Designing a minibinder against a Bacillus fibronectin type III domain-containing protein

Target sequence: MKSKAVEFVTPPKAPENFQYQDLKNKSVKLTWDTVSGAQKYRVYRFSVKIAEVSNPSWSTTYLTPGTAYNFFVTAVGEGGESKQSNWIYFTAPKE

Starting binder sequence: SELFKQGKRLLEGIAHIAKRFGKLSPEMARDIFKIQSELMNEIIDRLESKRDARELLRLAREVLKYVKDPEQRRRFKNVIRRLERKANQ

This is the structural model for those sequences.
Amino acid sequence: MKSKAVEFVTPPKAPENFQYQDLKNKSVKLTWDTVSGAQKYRVYRFSVKIAEVSNPSWSTTYLTPGTAYNFFVTAVGEGGESKQSNWIYFTAPKE
Amino acid sequence: SELFKQGKRLLEGIAHIAKRFGKLSPEMARDIFKIQSELMNEIIDRLESKRDARELLRLAREVLKYVKDPEQRRRFKNVIRRLERKANQ
């Protein structure tokens, strides 16, 4: 007889196709694929959680021009938090 | 604790950047490493548990093995010294 906990409740899979678009000196849009079983997503900047969102996207107008950034995202579901997505890196244009 | 989890995640991020130092532009890698190290120091300053500090110190010493760039190695050794002081206060 298998334990229900071992089989039943696992974290979602890591988000895939995490990417940035529309990068400008102060703004960016981040997108990723919807994850089955995700109730929300966590956005990490410099490995610090900065947001929790229900849709597979996040945007900001508060980048510092000329600064390098890294991000990753995770999915959160009934079984907990997924592993990290791929990491993305970009430098906000100075202008 | 949440602070411990944040510290562990930051150390993993530092290791990630250190392992990619030759693949990212040097300027980008240096800037990100500096920011993450500063955030780690903020975590260390707020840490109240000696046990948590000792565990983060153990992890940080493992991370140091990946930090090859001389400037970033000096920077990260300062993080380790800060953790050592916290663990032994």
């Amino acid at each position: 007889m298998k334990s229900k906990a071992v089989e039943f409740v696992t974290p979602p899979k890591a988000p895939e196709n995490f990417q940035y678009q529309d990068l400008k000196n102060k703004s960016v849009k981040l997108t990723w694929d919807t994850v089955s079983g995700a109730q929300k997503y966590r956005v990490y900047r410099f490995s610090v959680k900065i947001a929790e969102v229900s849709n597979p996207s996040w945007s900001t107008t508060y980048l510092t021009p000329g600064t390098a950034y890294n991000f990753f995202v995770t999915a959160v579901g009934e079984g907990g938090e997924s592993k990290q997505s791929n990491w993305i890196y970009f430098t906000a244009p100075k202008e | 604790s949440e602070l411990f989890k944040q510290g562990k995640r930051l150390l993993e991020g530092i290791a990630h950047i250190a392992k990619r130092f030759g693949k990212l532009s040097p300027e980008m890698a240096r800037d990100i490493f500096k920011i993450q190290s500063e955030l780690m120091n903020e975590i260390i300053d707020r840490l109240e548990s000696k046990r948590d500090a000792r565990e983060l110190l153990r992890l940080a010493r493992e991370v140091l093995k990946y930090v090859k760039d001389p400037e970033q190695r000096r920077r990260f050794k300062n993080v380790i010294r800060r953790l050592e002081r916290k663990a032994n206060q």

Nothing here has been measured: all structures and all effects on binding are computed predictions.

Step 1. The binder receives R9K in helix 1 and I32R in helix 2. R9 lies against target Y44, S47 and F72, while I32 nestles among target F46, A68, N70 and Y89. The pair is expected to weaken binding greatly and is dropped. The variant cannot be placed reliably on the target, so its contacts are unknown. A charged arginine probably suits the largely nonpolar surroundings of position 32 poorly, although R9K may share the blame.

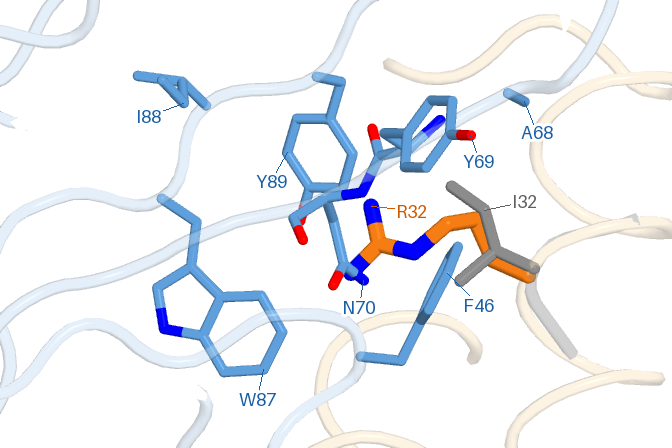
I32R laid onto the earlier pose, with the old side chain gray, the new one orange, and target residues, including F46, A68, N70 and Y89, blue. The close-ups each come from a single predicted structure, whose polar contacts are dashed; only those that persist from model to model count as bonds in the text.

Step 2. H16K and R20L both alter binder helix 1. H16 rests on target W87 and hydrogen-bonds to target Y89, which R20 only grazes. The prediction for the pair: a much worse binder than the starting design, which is retained. K16 still meets W87 and L20 now leans on Y89, but the hydrogen bond is gone. That loss is a plausible cause, though the two substitutions cannot be separated.

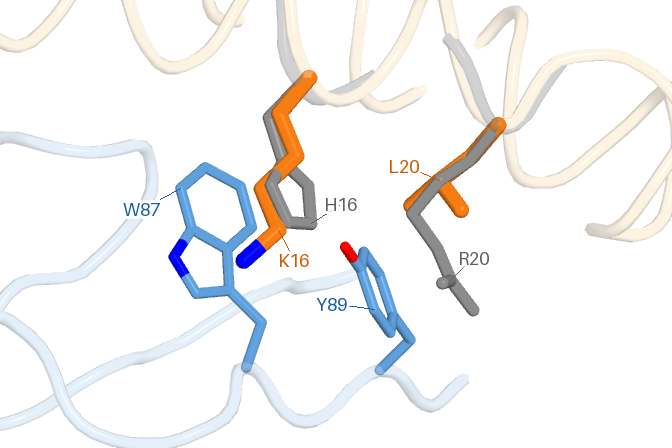
H16K and R20L beside target W87 and Y89.

Step 3. E12K reverses the charge of a helix 1 residue that just brushes target Q84. The variant looks, in the model, neither better nor worse than the starting design, and is not kept. K12 has no lasting contact with the target, which suggests that neither long side chain contributes much here.

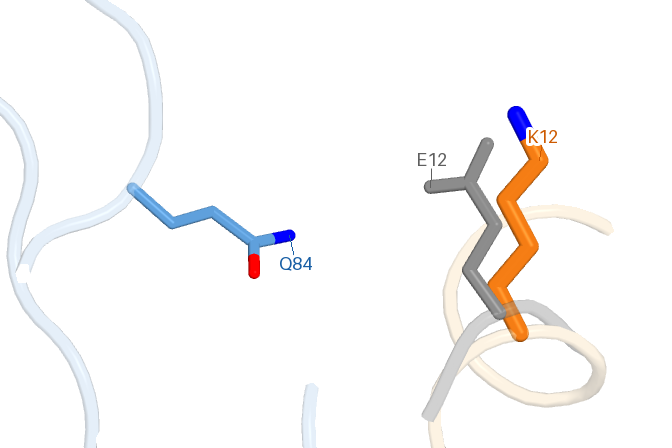
E12K near target Q84.

Step 4. R9Q and H16F replace the binder arginine that meets target Y44, S47 and F72 and the histidine that engages target W87 and Y89. The computed outcome is a binder likely far looser than the starting design, so both are discarded. No dependable bound structure emerges. Phenylalanine keeps a ring at position 16, but its side chain cannot form histidine's hydrogen bond, and glutamine has less reach than arginine. Either could matter.

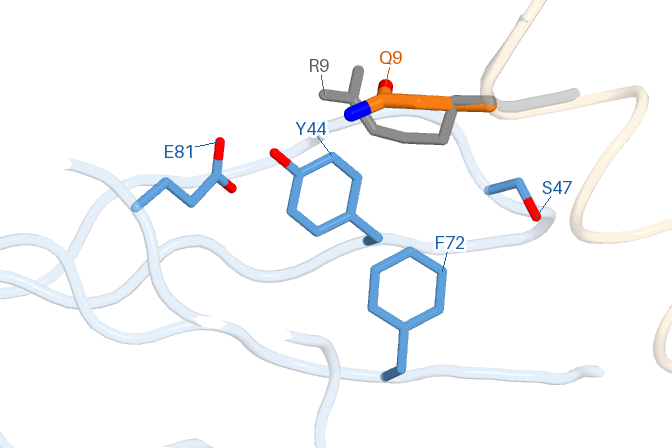
R9Q overlaid on the earlier pose, with target Y44, S47, F72 and E81.

Step 5. I32V and Q36D sit one turn apart on binder helix 2. Both original residues touch target F46, and I32 also meets A68, N70 and Y89. With the pair in place, predicted binding falls sharply, and the starting design stands. The model is unsure where this variant sits. Valine removes a nonpolar carbon and aspartate would bring a charge close to an aromatic ring, so both may spoil the packing around F46.

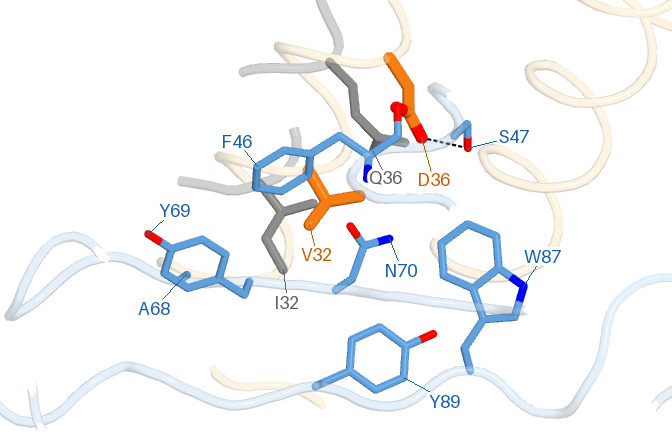
I32V and Q36D with target residues including F46, S47, N70 and Y89.

Step 6. I32Y, made alone, puts an aromatic ring where the binder's isoleucine fits between target F46, A68, N70 and Y89. It is expected to weaken binding severely and is rejected. No trustworthy arrangement of the complex is found. Tyrosine is probably too bulky, or too different in shape, for this space. Aromatic neighbours do not guarantee room for another ring.

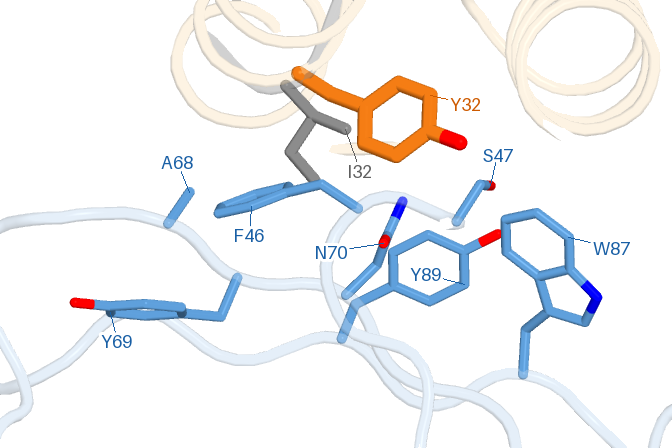
I32Y superimposed on the earlier pose, among target F46, A68, N70, W87 and Y89.

Step 7. E12D shortens the binder glutamate that skims target Q84 by one carbon and keeps its charge. The modelled result: a better binder, which becomes the best design so far. D12 forms a hydrogen bond to Q84, in a target loop. A likely explanation is that the shorter side chain presents its carboxylate at a suitable distance and gives up less freedom of motion on binding.

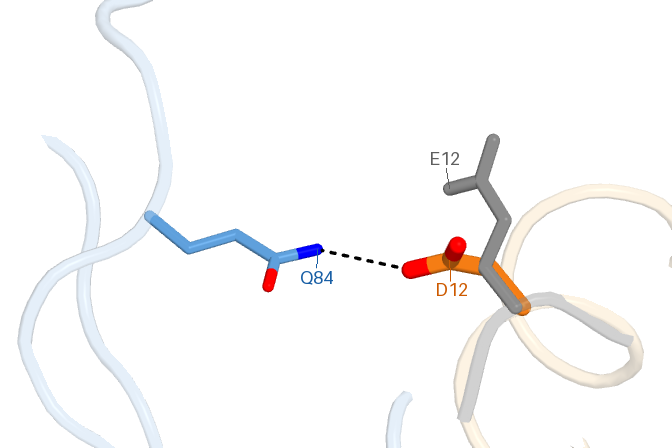
E12D next to target Q84.

Step 8. D31E and I32E change adjacent residues of binder helix 2. D31 scarcely reaches target A68, whereas I32 fills the patch around target F46 and Y89. The variant looks, by prediction, like a far worse binder than the best design so far, and is set aside. Its position on the target is unresolved. Burying a carboxylate at position 32 would mean stripping away its water, which seems a likelier cause than the mild change at 31.

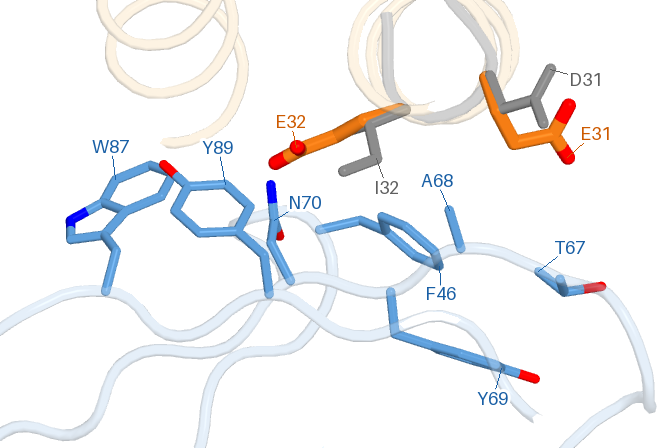
I32E and D31E placed on the earlier pose, near target F46, T67, A68, N70 and Y89.

Step 9. H16D puts a small acid in place of the binder histidine that contacts target W87 and hydrogen-bonds to Y89. Computed binding is about on par with the best design so far, and H16 stays. D16 preserves both interactions. Nearby, binder R9 trades packing against target S47 for a backbone hydrogen bond to it, and binder L10 shifts from target V48 to S47. Together with steps 2 and 4, this suggests that the bond to Y89 matters more than having a ring.

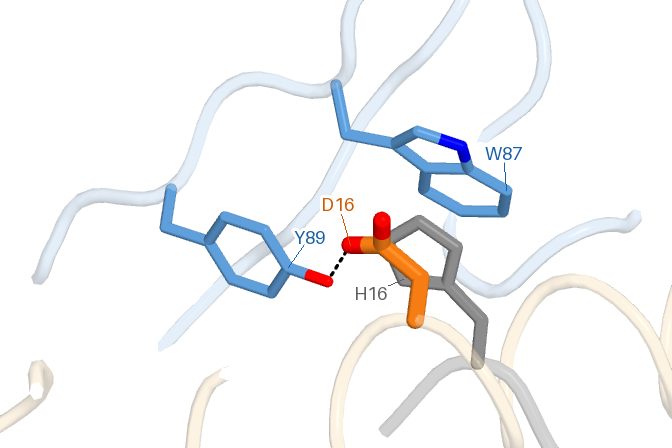
H16D alongside target W87 and Y89.

Step 10. E27K reverses a charge on binder helix 2, at a residue with no persistent target contact. With E27K in place, predicted binding rises, and the substitution is carried forward with E12D. K27 has no regular partner on the target either, so contacts do not explain the gain. Longer-range electrostatics or an effect on the helix itself is possible.

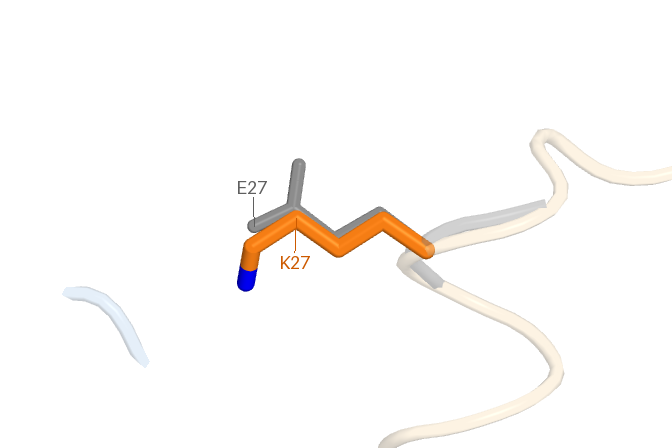
E27K, with no target residue close enough to be drawn.

Step 11. I43V in binder helix 2 is paired with Q72M in helix 4. Neither original residue holds a contact with the target. The pair is expected to improve binding, and both join the best design so far. V43 and M72 also lack stable target contacts, leaving the gain unexplained. The binder's own fold may be affected, but neither substitution can be credited individually.

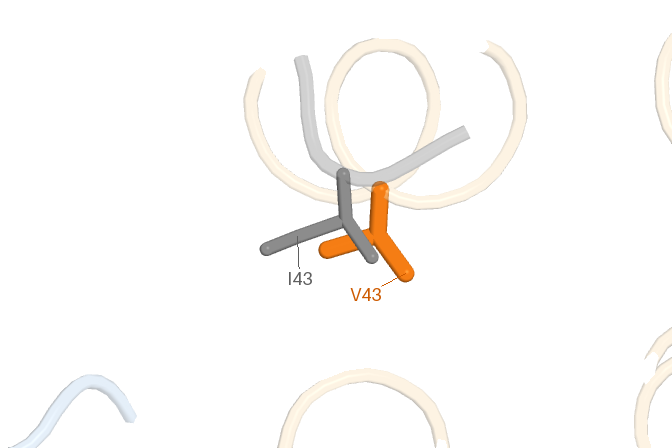
I43V, with no target residue near enough to appear.

Step 12. I32E is now made alone, replacing a binder isoleucine that touches target F46, A68, Y69, N70 and Y89. The prediction: a much worse binder than the best design so far, so I32 remains. The model settles on no credible complex. Glutamate here thus does its damage without the D31E of step 8. Every variant at this position fits the inference that the site needs a nonpolar side chain of about isoleucine's size and shape.

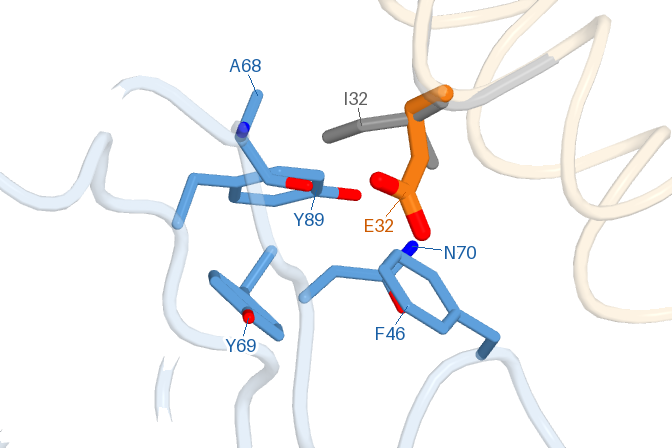
I32E mapped onto the earlier pose, with target F46, A68, Y69, N70 and Y89.

Step 13. R9Y replaces the helix 1 arginine, which in the best design so far rests only on target Y44. The modelled variant looks like neither a better nor a worse binder, and R9 is kept. Y9 lies against target Y44 and F72 and makes a backbone hydrogen bond to S47, which binder L10 now touches. Binder K5 gains a salt bridge to target E81 but also approaches the like-charged target R42. These effects may offset one another; added contacts need not bring a net gain.

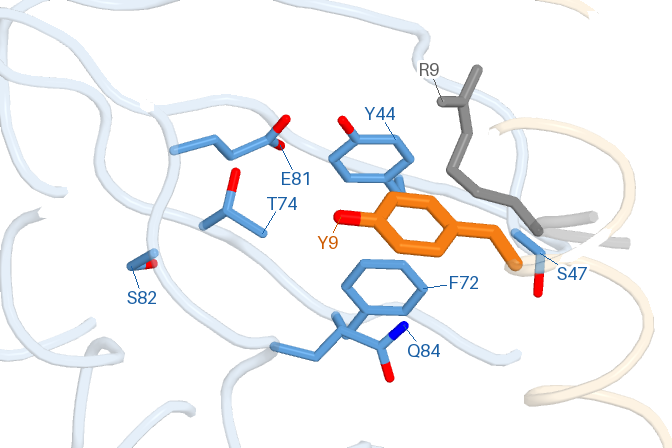
R9Y with target residues including Y44, S47, F72 and E81.

Step 14. G13V adds a branched side chain to binder helix 1, where glycine makes only glancing contact with target S47 and W87. The computed outcome is a binder likely far looser than the best design so far, and G13 stays. V13 presses on W87, and binder L10 and Q36 gain contacts with S47. However, binder D12 loses its hydrogen bond to target Q84, and I32 loses its packing against target F46. Valine probably acts as a wedge that shifts the binder.

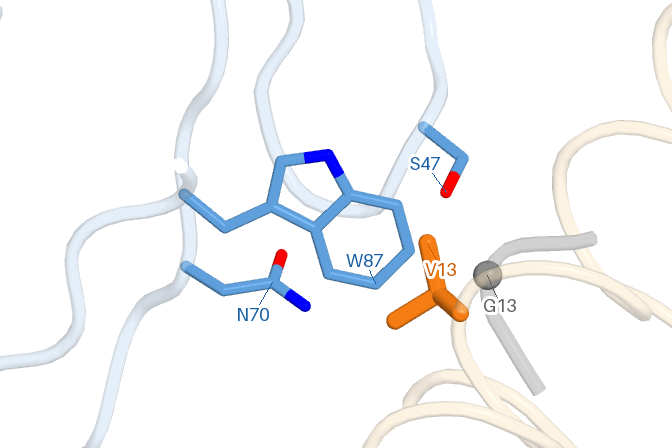
G13V near target S47, N70 and W87.

Step 15. G13S puts a smaller, polar side chain at the same binder glycine, facing target S47 and W87. With serine in place, predicted binding falls steeply, and the substitution is dropped. S13 hydrogen-bonds to S47 and touches W87, and binder R9 regains contact with S47. Yet the bond from binder D12 to target Q84 disappears again, and binder Q36 loses both its packing against target F46 and its hydrogen bond to N70. Even a small side chain seems to disturb the close approach that glycine allows.

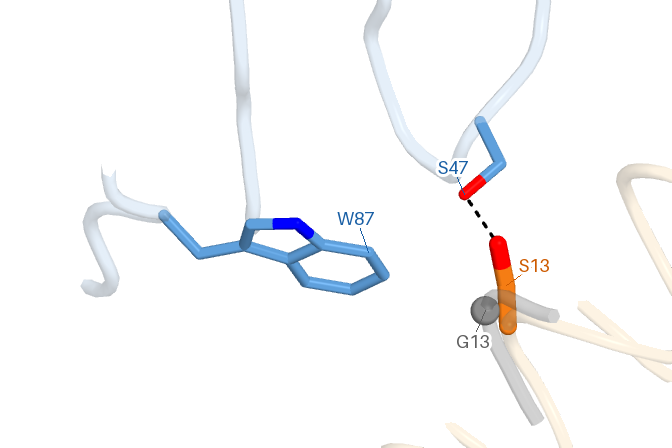
G13S beside target S47 and W87.

Step 16. D12F replaces the binder aspartate that hydrogen-bonds to target Q84, and L24I alters a binder loop residue resting on target Y89. The pair is expected to leave binding about as it is and is not adopted. I24 keeps the contact with Y89, while F12 finds no steady partner. Either I24 compensates for the lost hydrogen bond, or that bond matters less in this design than step 7 suggests.

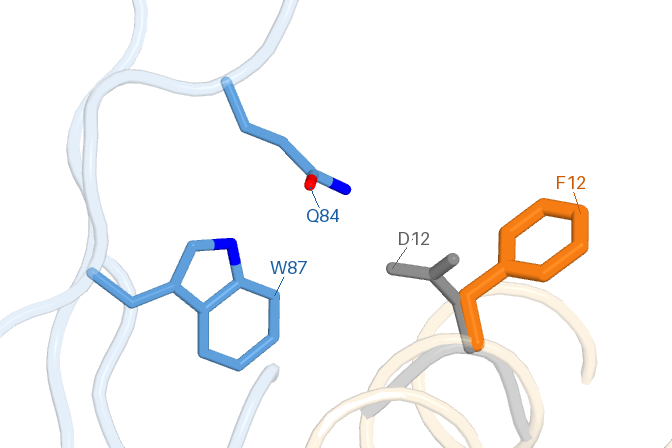
D12F near target Q84 and W87.

The best design overall is the one from step 11, carrying E12D, E27K, I43V and Q72M. It is predicted to bind far better than the starting design, and its interface is modelled with confidence.

Final binder sequence: SELFKQGKRLLDGIAHIAKRFGKLSPKMARDIFKIQSELMNEVIDRLESKRDARELLRLAREVLKYVKDPEMRRRFKNVIRRLERKANQ

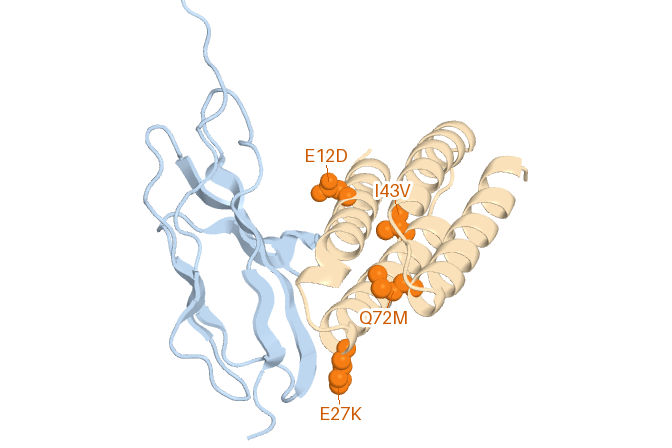
The whole final complex, with the target pale blue, the binder pale orange and the side chains that differ from the start as orange spheres.

Against this target, the predictions favor a binder that covers the aromatic residues F46, W87 and Y89. Binder position 32 does best with isoleucine, which spans target F46, A68, Y69, N70 and Y89. Around it, the binder's nonpolar I17, L24 and M28 meet Y89, and I35 meets F46, although none of these is tested alone. Binder Q36 adds packing against F46 and a hydrogen bond to target N70.

On helix 1, the predictions favor glycine at position 13 and a residue at 16 that can touch target W87 while hydrogen-bonding to Y89, as histidine and aspartate both do. Position 9 accepts arginine or tyrosine against target Y44. At 12, aspartate is preferred to glutamate, though its bond to target Q84 may be dispensable. Away from the contacts, binder K27 and the pair V43 and M72 are favored for reasons that remain unclear. The clearest things to avoid, by these predictions, are a charge or a bulky ring at 32 and an added side chain at 13, even one that makes new contacts of its own.